Engineer: The site on the transcriptional repressor RspR mixes exposed hydrophobic side chains with charged and polar groups, so a nanobody has to cover the former without stranding the latter away from water.

The target sequence is: MDTNIRDDAYNQIKYNIIHFHYLPQQKVSEKMISTSLKLGRTPVREAIIRIEREGLIEVIPQSGTYITTIDMHLAKESRFVRESIEENVMQQAVVRVNDKNIQLLNRNMKKQELAAQSKATDDFFDLDQDFHHTFYKIAGHDSVWQWLQLNTIQLDRFRRLRLKVPGLDWQTLLRHHQNILNAFTNKDIDELKYLTHIHTHLMLDEQQKVVERYPNYFTNIDI

The starting nanobody is: EVQLVESGGGLVQPGGSLTLSCAASGFTFSRSNMAWYRQAPGKKRELVAGIPPYGFTRYMDSVKGRFTISRDNAKNSVYLQMNSLRAEDTAVYYCARGPKGVPFLEGAITSWGQGTLVTVSS

Predicted structure:
Amino acid sequence: MDTNIRDDAYNQIKYNIIHFHYLPQQKVSEKMISTSLKLGRTPVREAIIRIEREGLIEVIPQSGTYITTIDMHLAKESRFVRESIEENVMQQAVVRVNDKNIQLLNRNMKKQELAAQSKATDDFFDLDQDFHHTFYKIAGHDSVWQWLQLNTIQLDRFRRLRLKVPGLDWQTLLRHHQNILNAFTNKDIDELKYLTHIHTHLMLDEQQKVVERYPNYFTNIDI
Amino acid sequence: EVQLVESGGGLVQPGGSLTLSCAASGFTFSRSNMAWYRQAPGKKRELVAGIPPYGFTRYMDSVKGRFTISRDNAKNSVYLQMNSLRAEDTAVYYCARGPKGVPFLEGAITSWGQGTLVTVSS
Repeated sequence: MDTNIRDDAYNQIKYNIIHFHYLPQQKVSEKMISTSLKLGRTPVREAIIRIEREGLIEVIPQSGTYITTIDMHLAKESRFVRESIEENVMQQAVVRVNDKNIQLLNRNMKKQELAAQSKATDDFFDLDQDFHHTFYKIAGHDSVWQWLQLNTIQLDRFRRLRLKVPGLDWQTLLRHHQNILNAFTNKDIDELKYLTHIHTHLMLDEQQKVVERYPNYFTNIDI
Repeated sequence: EVQLVESGGGLVQPGGSLTLSCAASGFTFSRSNMAWYRQAPGKKRELVAGIPPYGFTRYMDSVKGRFTISRDNAKNSVYLQMNSLRAEDTAVYYCARGPKGVPFLEGAITSWGQGTLVTVSS
């Protein structure tokens, strides 16, 4: 539990950042966080150090502690890496298609549709992650997915925020996922690669609307 | 021991031009977010222009098209070219180093130059 106490503080603070309960550029402090979340000062301090290394908090001596803006350059770098890897992952996954993994993916798609109907942003994001992760598992590249997650935090902040933009519906994402699943089911490698390319480029097409909605949440936009 | 030293301020007539310079030392300039702020008498200090280490420059609306921020990493210097100057551009102009995670938030900045006065007067 003592390791879990540190992880508990880390998880709660990171949850608040990732889910935009603590907003980009918001000033925070050990004391404010410790008081509001009813956590010890030492676990909070240690959690802030970890979160700062991950790029979500910046401690500025003689000024304060701040939630960072979303770095769009790093988000785009992560998108580039994800696109390059995932197109190859899909190509390998399609040769392993079977009824069990089709059924698993169809069940996930139904859950995504339900989350979209209820506007359950966090459930939808997690199901979106699980959808893509499943292809890595099918392809035998689960370790590659784990490595990607270590380096996609800025991209994922953008992706969560995108779900909150009124002019960007969730049906576009569902359509992309369903088309990918159909191409996978039909073993259509060329279509699957094309659809994966289109889907991973969506962030580039949508970034202007997201930035216009939240102009102060981003830095390094035009790389 | 961050040092930011502005120069190039002065008196200029409306429609004129000035170039501000800021010589920087005591930090890794090529990886730093740099900015120009200004403060007119009785007003809050406001961001004029920002330049990250790479990519996107940022301008306040009233100076877009008239002002250009640039940097020279070999000289550890940031510049503000100010054209078509107006009376409302009269202010003390400050060079600032922005933090990595909140680069253009005025309240987070701890590294300021001494300021250089720009007066636009007929």

Analyst: Every structure and binding effect here is computed, not measured. Numbering runs sequentially along each chain, without an antibody scheme.

Engineer: Does changing the binder's K to N at position 100 and V to L at position 102 reduce predicted binding?

Analyst: Yes, predicted binding falls. Both CDR3 residues start with backbone hydrogen bonds to the target's E58, and V102 rests against target Q25 and Y66. The mutant has no reliable pose. The longer leucine may shift that backbone, but the two mutations cannot be judged separately.

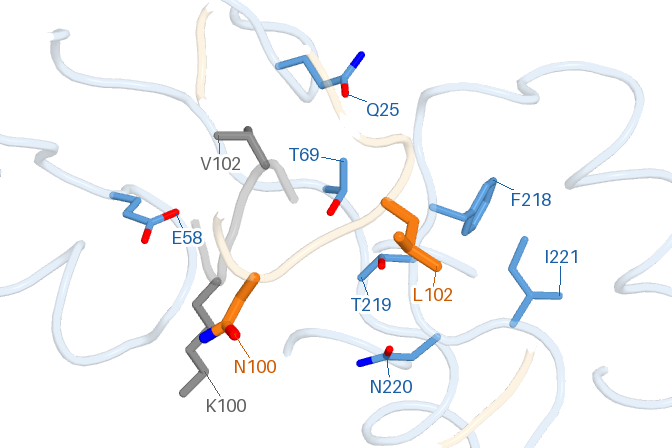
K to N at position 100 and V to L at position 102, overlaid on the earlier pose near target Q25 and E58, with old side chains gray, new ones orange and target residues blue. Each close-up shows one of several predicted models, with close polar atoms joined by dashes; the description keeps to bonds found in a majority of the models.

Engineer: Is weaker binding expected from Y to R at position 54 with A to V at position 108?

Analyst: Yes, weaker binding is predicted. In CDR2, Y54 lies against the target's H73 and I223, while A108 in CDR3 meets target S63 and Y66. The new contacts are uncertain, so either the lost ring or the bulkier valine could be responsible.

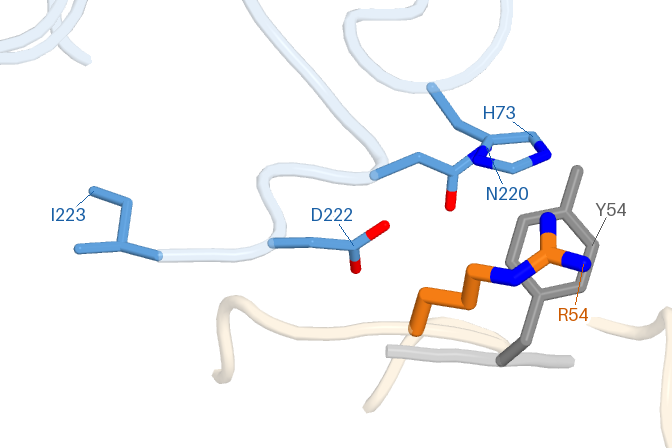
Y to R at position 54, beside target H73, N220, D222 and I223.

Engineer: Is F to I at position 56, with V to Q at position 102, harmful or helpful?

Analyst: Harmful, by prediction. F56 in CDR2 contacts the target's I221 and D222, but neither replacement can be placed with confidence. Both mutants that lengthen the binder's V102 lose ground, which hints at a snug fit there, though each carries another mutation.

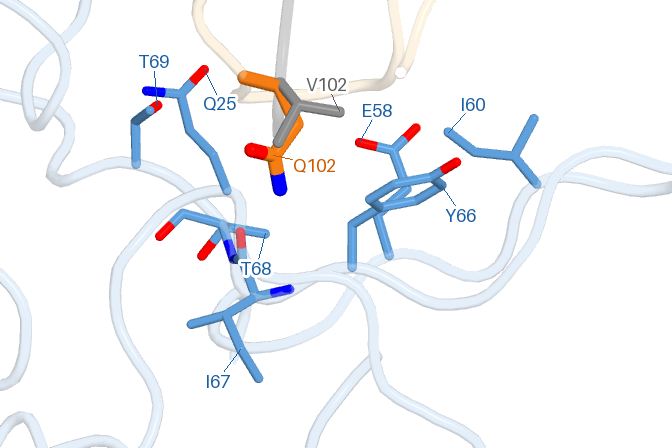
V to Q at position 102, near target Q25, E58 and Y66.

Engineer: Does L to Y at position 105 reduce modelled binding?

Analyst: Yes, it is predicted to. This CDR3 leucine sits against the target's Q25 and Y66, and the mutant finds no dependable pose. A large, rigid ring may not fit the same space.

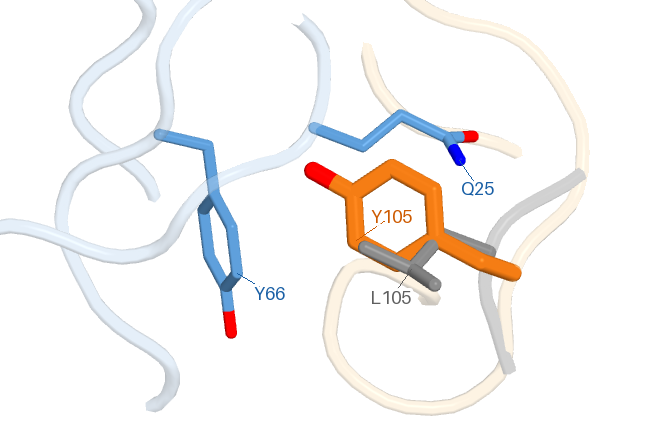
L to Y at position 105, overlaid on the earlier pose beside target Q25 and Y66.

Engineer: Would one expect G to E at position 107 to bind less well than the start?

Analyst: No, one would expect better binding, and this becomes the best design so far. The CDR3 glycine hydrogen-bonds through its backbone to the target's S63 and Y66. Glutamate keeps the S63 bond, loses the Y66 bond and adds a salt bridge to target K27. That charge pairing plausibly explains the gain.

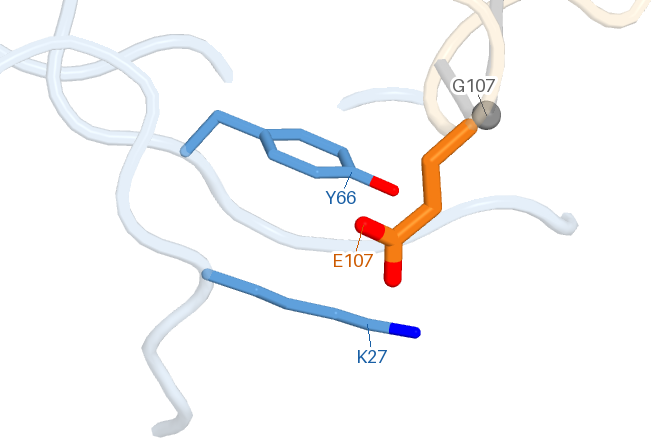
G to E at position 107, with target K27 and Y66.

Engineer: With E107 carried forward, is A to R at position 108 harmful or helpful?

Analyst: Very harmful in the prediction. Alanine tucks against the target's Y66 while its backbone bonds to target S63. With arginine, no trustworthy arrangement emerges. Such a close approach probably leaves little room for a long, charged side chain.

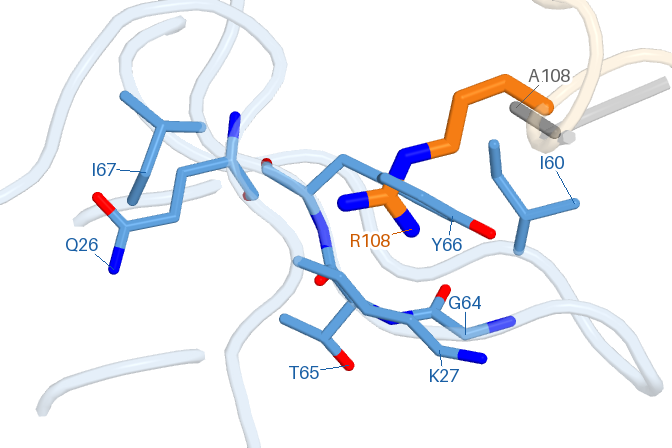
A to R at position 108, overlaid on the earlier pose near target K27, I60 and Y66.

Engineer: Does T to Y at position 110 reduce computed binding?

Analyst: Yes, predicted binding drops sharply. This CDR3 threonine only grazes the target from I60 to S63, and the tyrosine's placement is unresolved. Losing such light contacts hardly explains the drop, though crowding by the ring might.

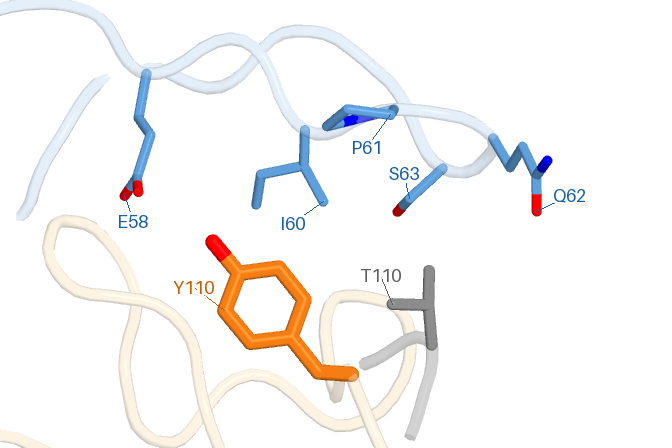
T to Y at position 110, near target I60, P61, Q62 and S63.

Engineer: Is weaker binding expected from L to V at position 105?

Analyst: Yes, much weaker binding is expected. Leucine reaches the target's Q25 and Y66, whereas the valine mutant has no clear binding mode. Valine is hydrophobic too, but shorter and branched nearer the backbone. Together with the tyrosine result, that suggests shape matters here.

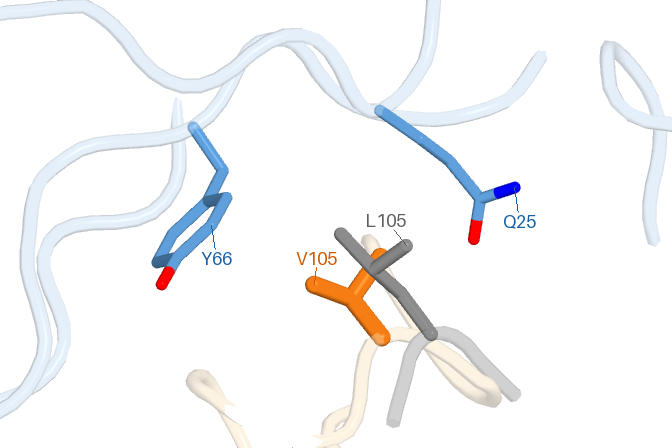
L to V at position 105, beside target Q25 and Y66.

Engineer: Is P to Y at position 99 harmful or helpful to the complex?

Analyst: Strongly harmful, as computed. This CDR3 proline leans on the target's I60, and the mutant's contacts cannot be assigned. Proline also restricts the backbone, so replacing it may cost both a hydrophobic contact and the loop's shape.

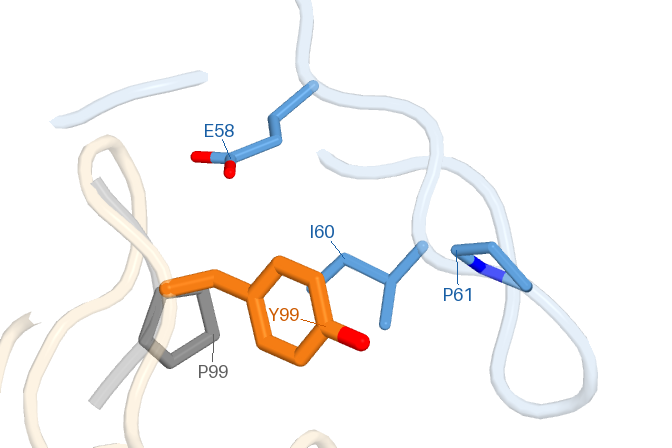
P to Y at position 99, near target E58, I60 and P61.

Engineer: Does F to N at position 56 reduce predicted binding?

Analyst: No, it greatly increases predicted binding, so N56 joins E107 in the best design so far. Phenylalanine lies against I221, D222 and I223 at the target's C-terminus. With asparagine, that packing gives way to a hydrogen bond between its backbone and that of target I221. A smaller, polar side chain may let the chains approach more comfortably.

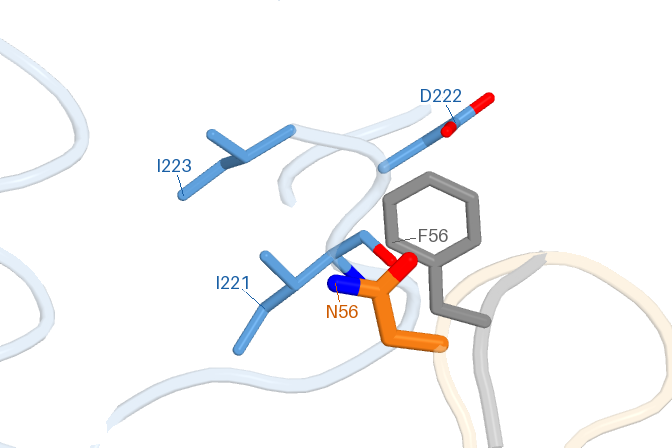
F to N at position 56, beside target I221, D222 and I223.

Engineer: Would one expect E to W at position 107, with A to L at position 108, to bind less well than that design?

Analyst: Yes, far weaker binding is expected. In that design both residues touch the target's Y66 and make backbone bonds to its S63, although the salt bridge to target K27 no longer appears. The mutant cannot be positioned reliably. Added bulk is a likely cause, consistent with the other enlargements at 108, but the tryptophan could be equally to blame.

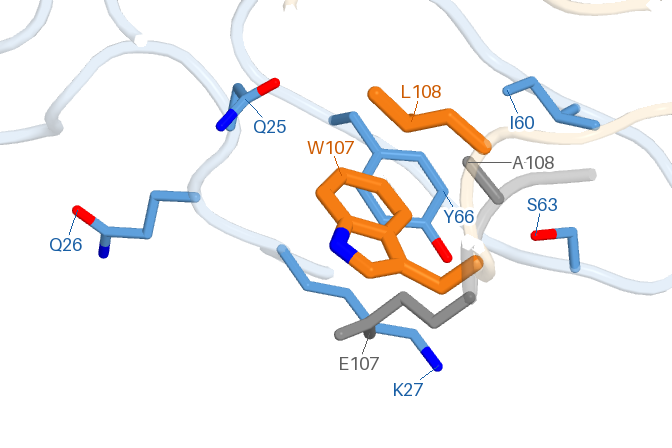
E to W at position 107 and A to L at position 108, overlaid on the earlier pose near target K27, S63 and Y66.

Engineer: Is K to S at position 100 harmful or helpful?

Analyst: It is predicted to be very harmful. Lysine bonds to the target's E58 through its backbone, and the serine mutant yields no convincing pose. Serine could in principle make that bond, so the contacts do not explain the loss. Both serine and the earlier asparagine remove a positive charge near that acidic residue, which may matter.

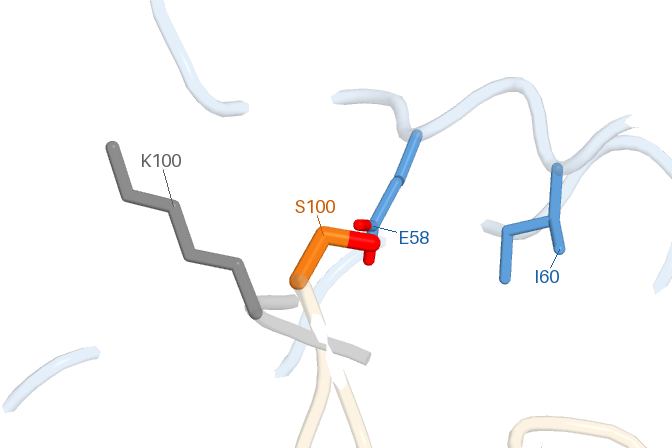
K to S at position 100, overlaid on the earlier pose near target E58 and I60.

Engineer: Does P to H at position 103 reduce predicted binding?

Analyst: Yes, modelled binding falls steeply. This CDR3 proline rests on the target's T219, and where histidine would sit is unclear. The loop may depend on proline's compact ring or its stiffness.

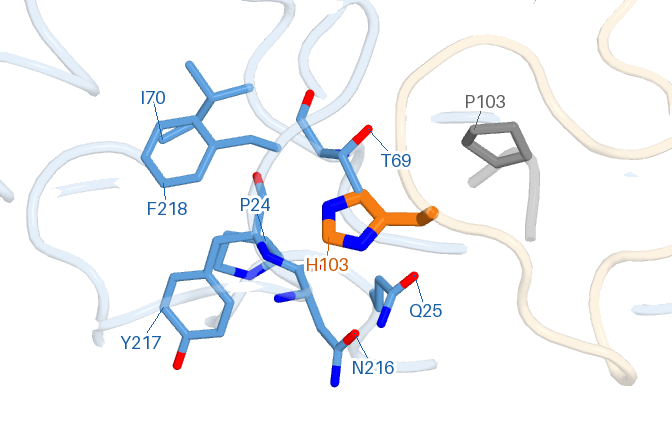
P to H at position 103, overlaid on the earlier pose near target Q25, T69 and F218.

Engineer: Is L to T at position 105 expected to give weaker binding?

Analyst: Yes, far weaker binding is predicted. Leucine's fit against the target's Q25 and Y66 gives way to an undefined pose. Threonine is short like valine and also polar, so it probably covers the aromatic ring poorly.

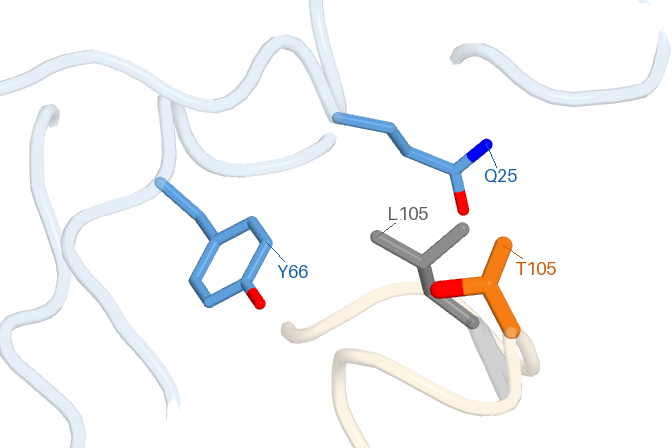
L to T at position 105, overlaid on the earlier pose beside target Q25 and Y66.

Engineer: Is G to L at position 55 harmful or helpful?

Analyst: Severely harmful, by prediction. The CDR2 glycine just brushes the target's I221 and D222. Leucine makes no lasting contact, although the binder's N56 now touches target D222. These shifts do not account for the result. Perhaps the turn needs backbone angles that only glycine adopts easily.

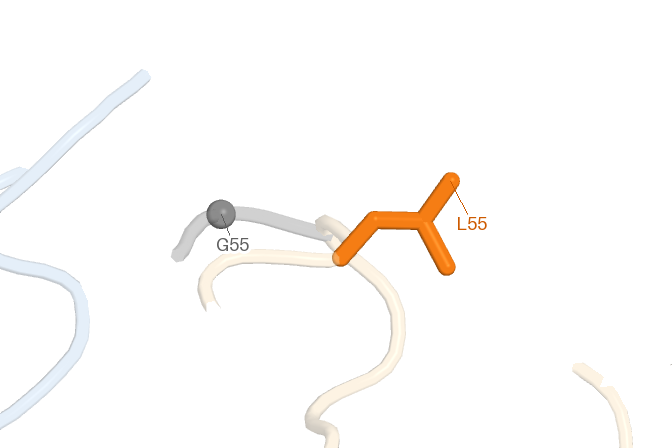
G to L at position 55, with the old binder overlaid on the new pose and no target residue close enough to draw.

Engineer: Does R to T at position 31, with P to G at position 52, reduce modelled binding?

Analyst: No, predicted binding increases, and both mutations are kept. Position 31 in CDR1 makes no persistent contact either way, and position 52 in CDR2 only skims the target's N220 before and after. The binder's N56 now settles against N220 and loses its backbone bond to target I221. Glycine may let CDR2 relax, but the contacts give no clear explanation, and neither mutation can take sole credit.

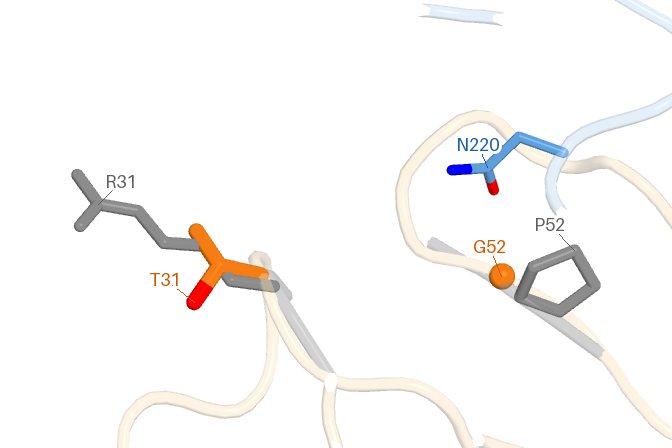
R to T at position 31 and P to G at position 52, with target N220.

Engineer: Which design is best overall?

Analyst: The one combining T31, G52, N56 and E107. It is predicted to bind far better than the start, with moderate confidence in its interface.

Its sequence is: EVQLVESGGGLVQPGGSLTLSCAASGFTFSTSNMAWYRQAPGKKRELVAGIGPYGNTRYMDSVKGRFTISRDNAKNSVYLQMNSLRAEDTAVYYCARGPKGVPFLEEAITSWGQGTLVTVSS

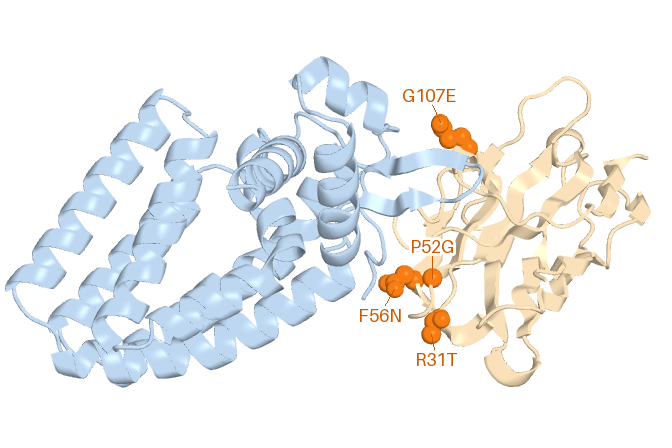
The final complex, with the target pale blue, the binder pale orange and side chains that differ from the start as orange spheres.

Engineer: What does this target want from a binder?

Analyst: The predictions favor a CDR3 that offers its backbone for hydrogen bonds: K100, G101 and V102 to the target's E58, G101 to its T69, and E107 and A108 to its S63. They favor prolines at 99 and 103, against target I60 and T219, and leucine at 105, which joins V102 against target Q25 and Y66. Lysine is preferred at 100, a small alanine at 108, and glutamate over glycine at 107, even though its salt bridge does not persist.

In CDR2, they favor glycine at 55 and asparagine over phenylalanine at 56, while Y54 meets the target's H73 and N220, and the binder's R58 bonds to the backbone of target F218. They argue against bulk at binder positions 55, 108 and 110, against replacing the prolines at 99 and 103, and against a shorter or aromatic side chain at 105.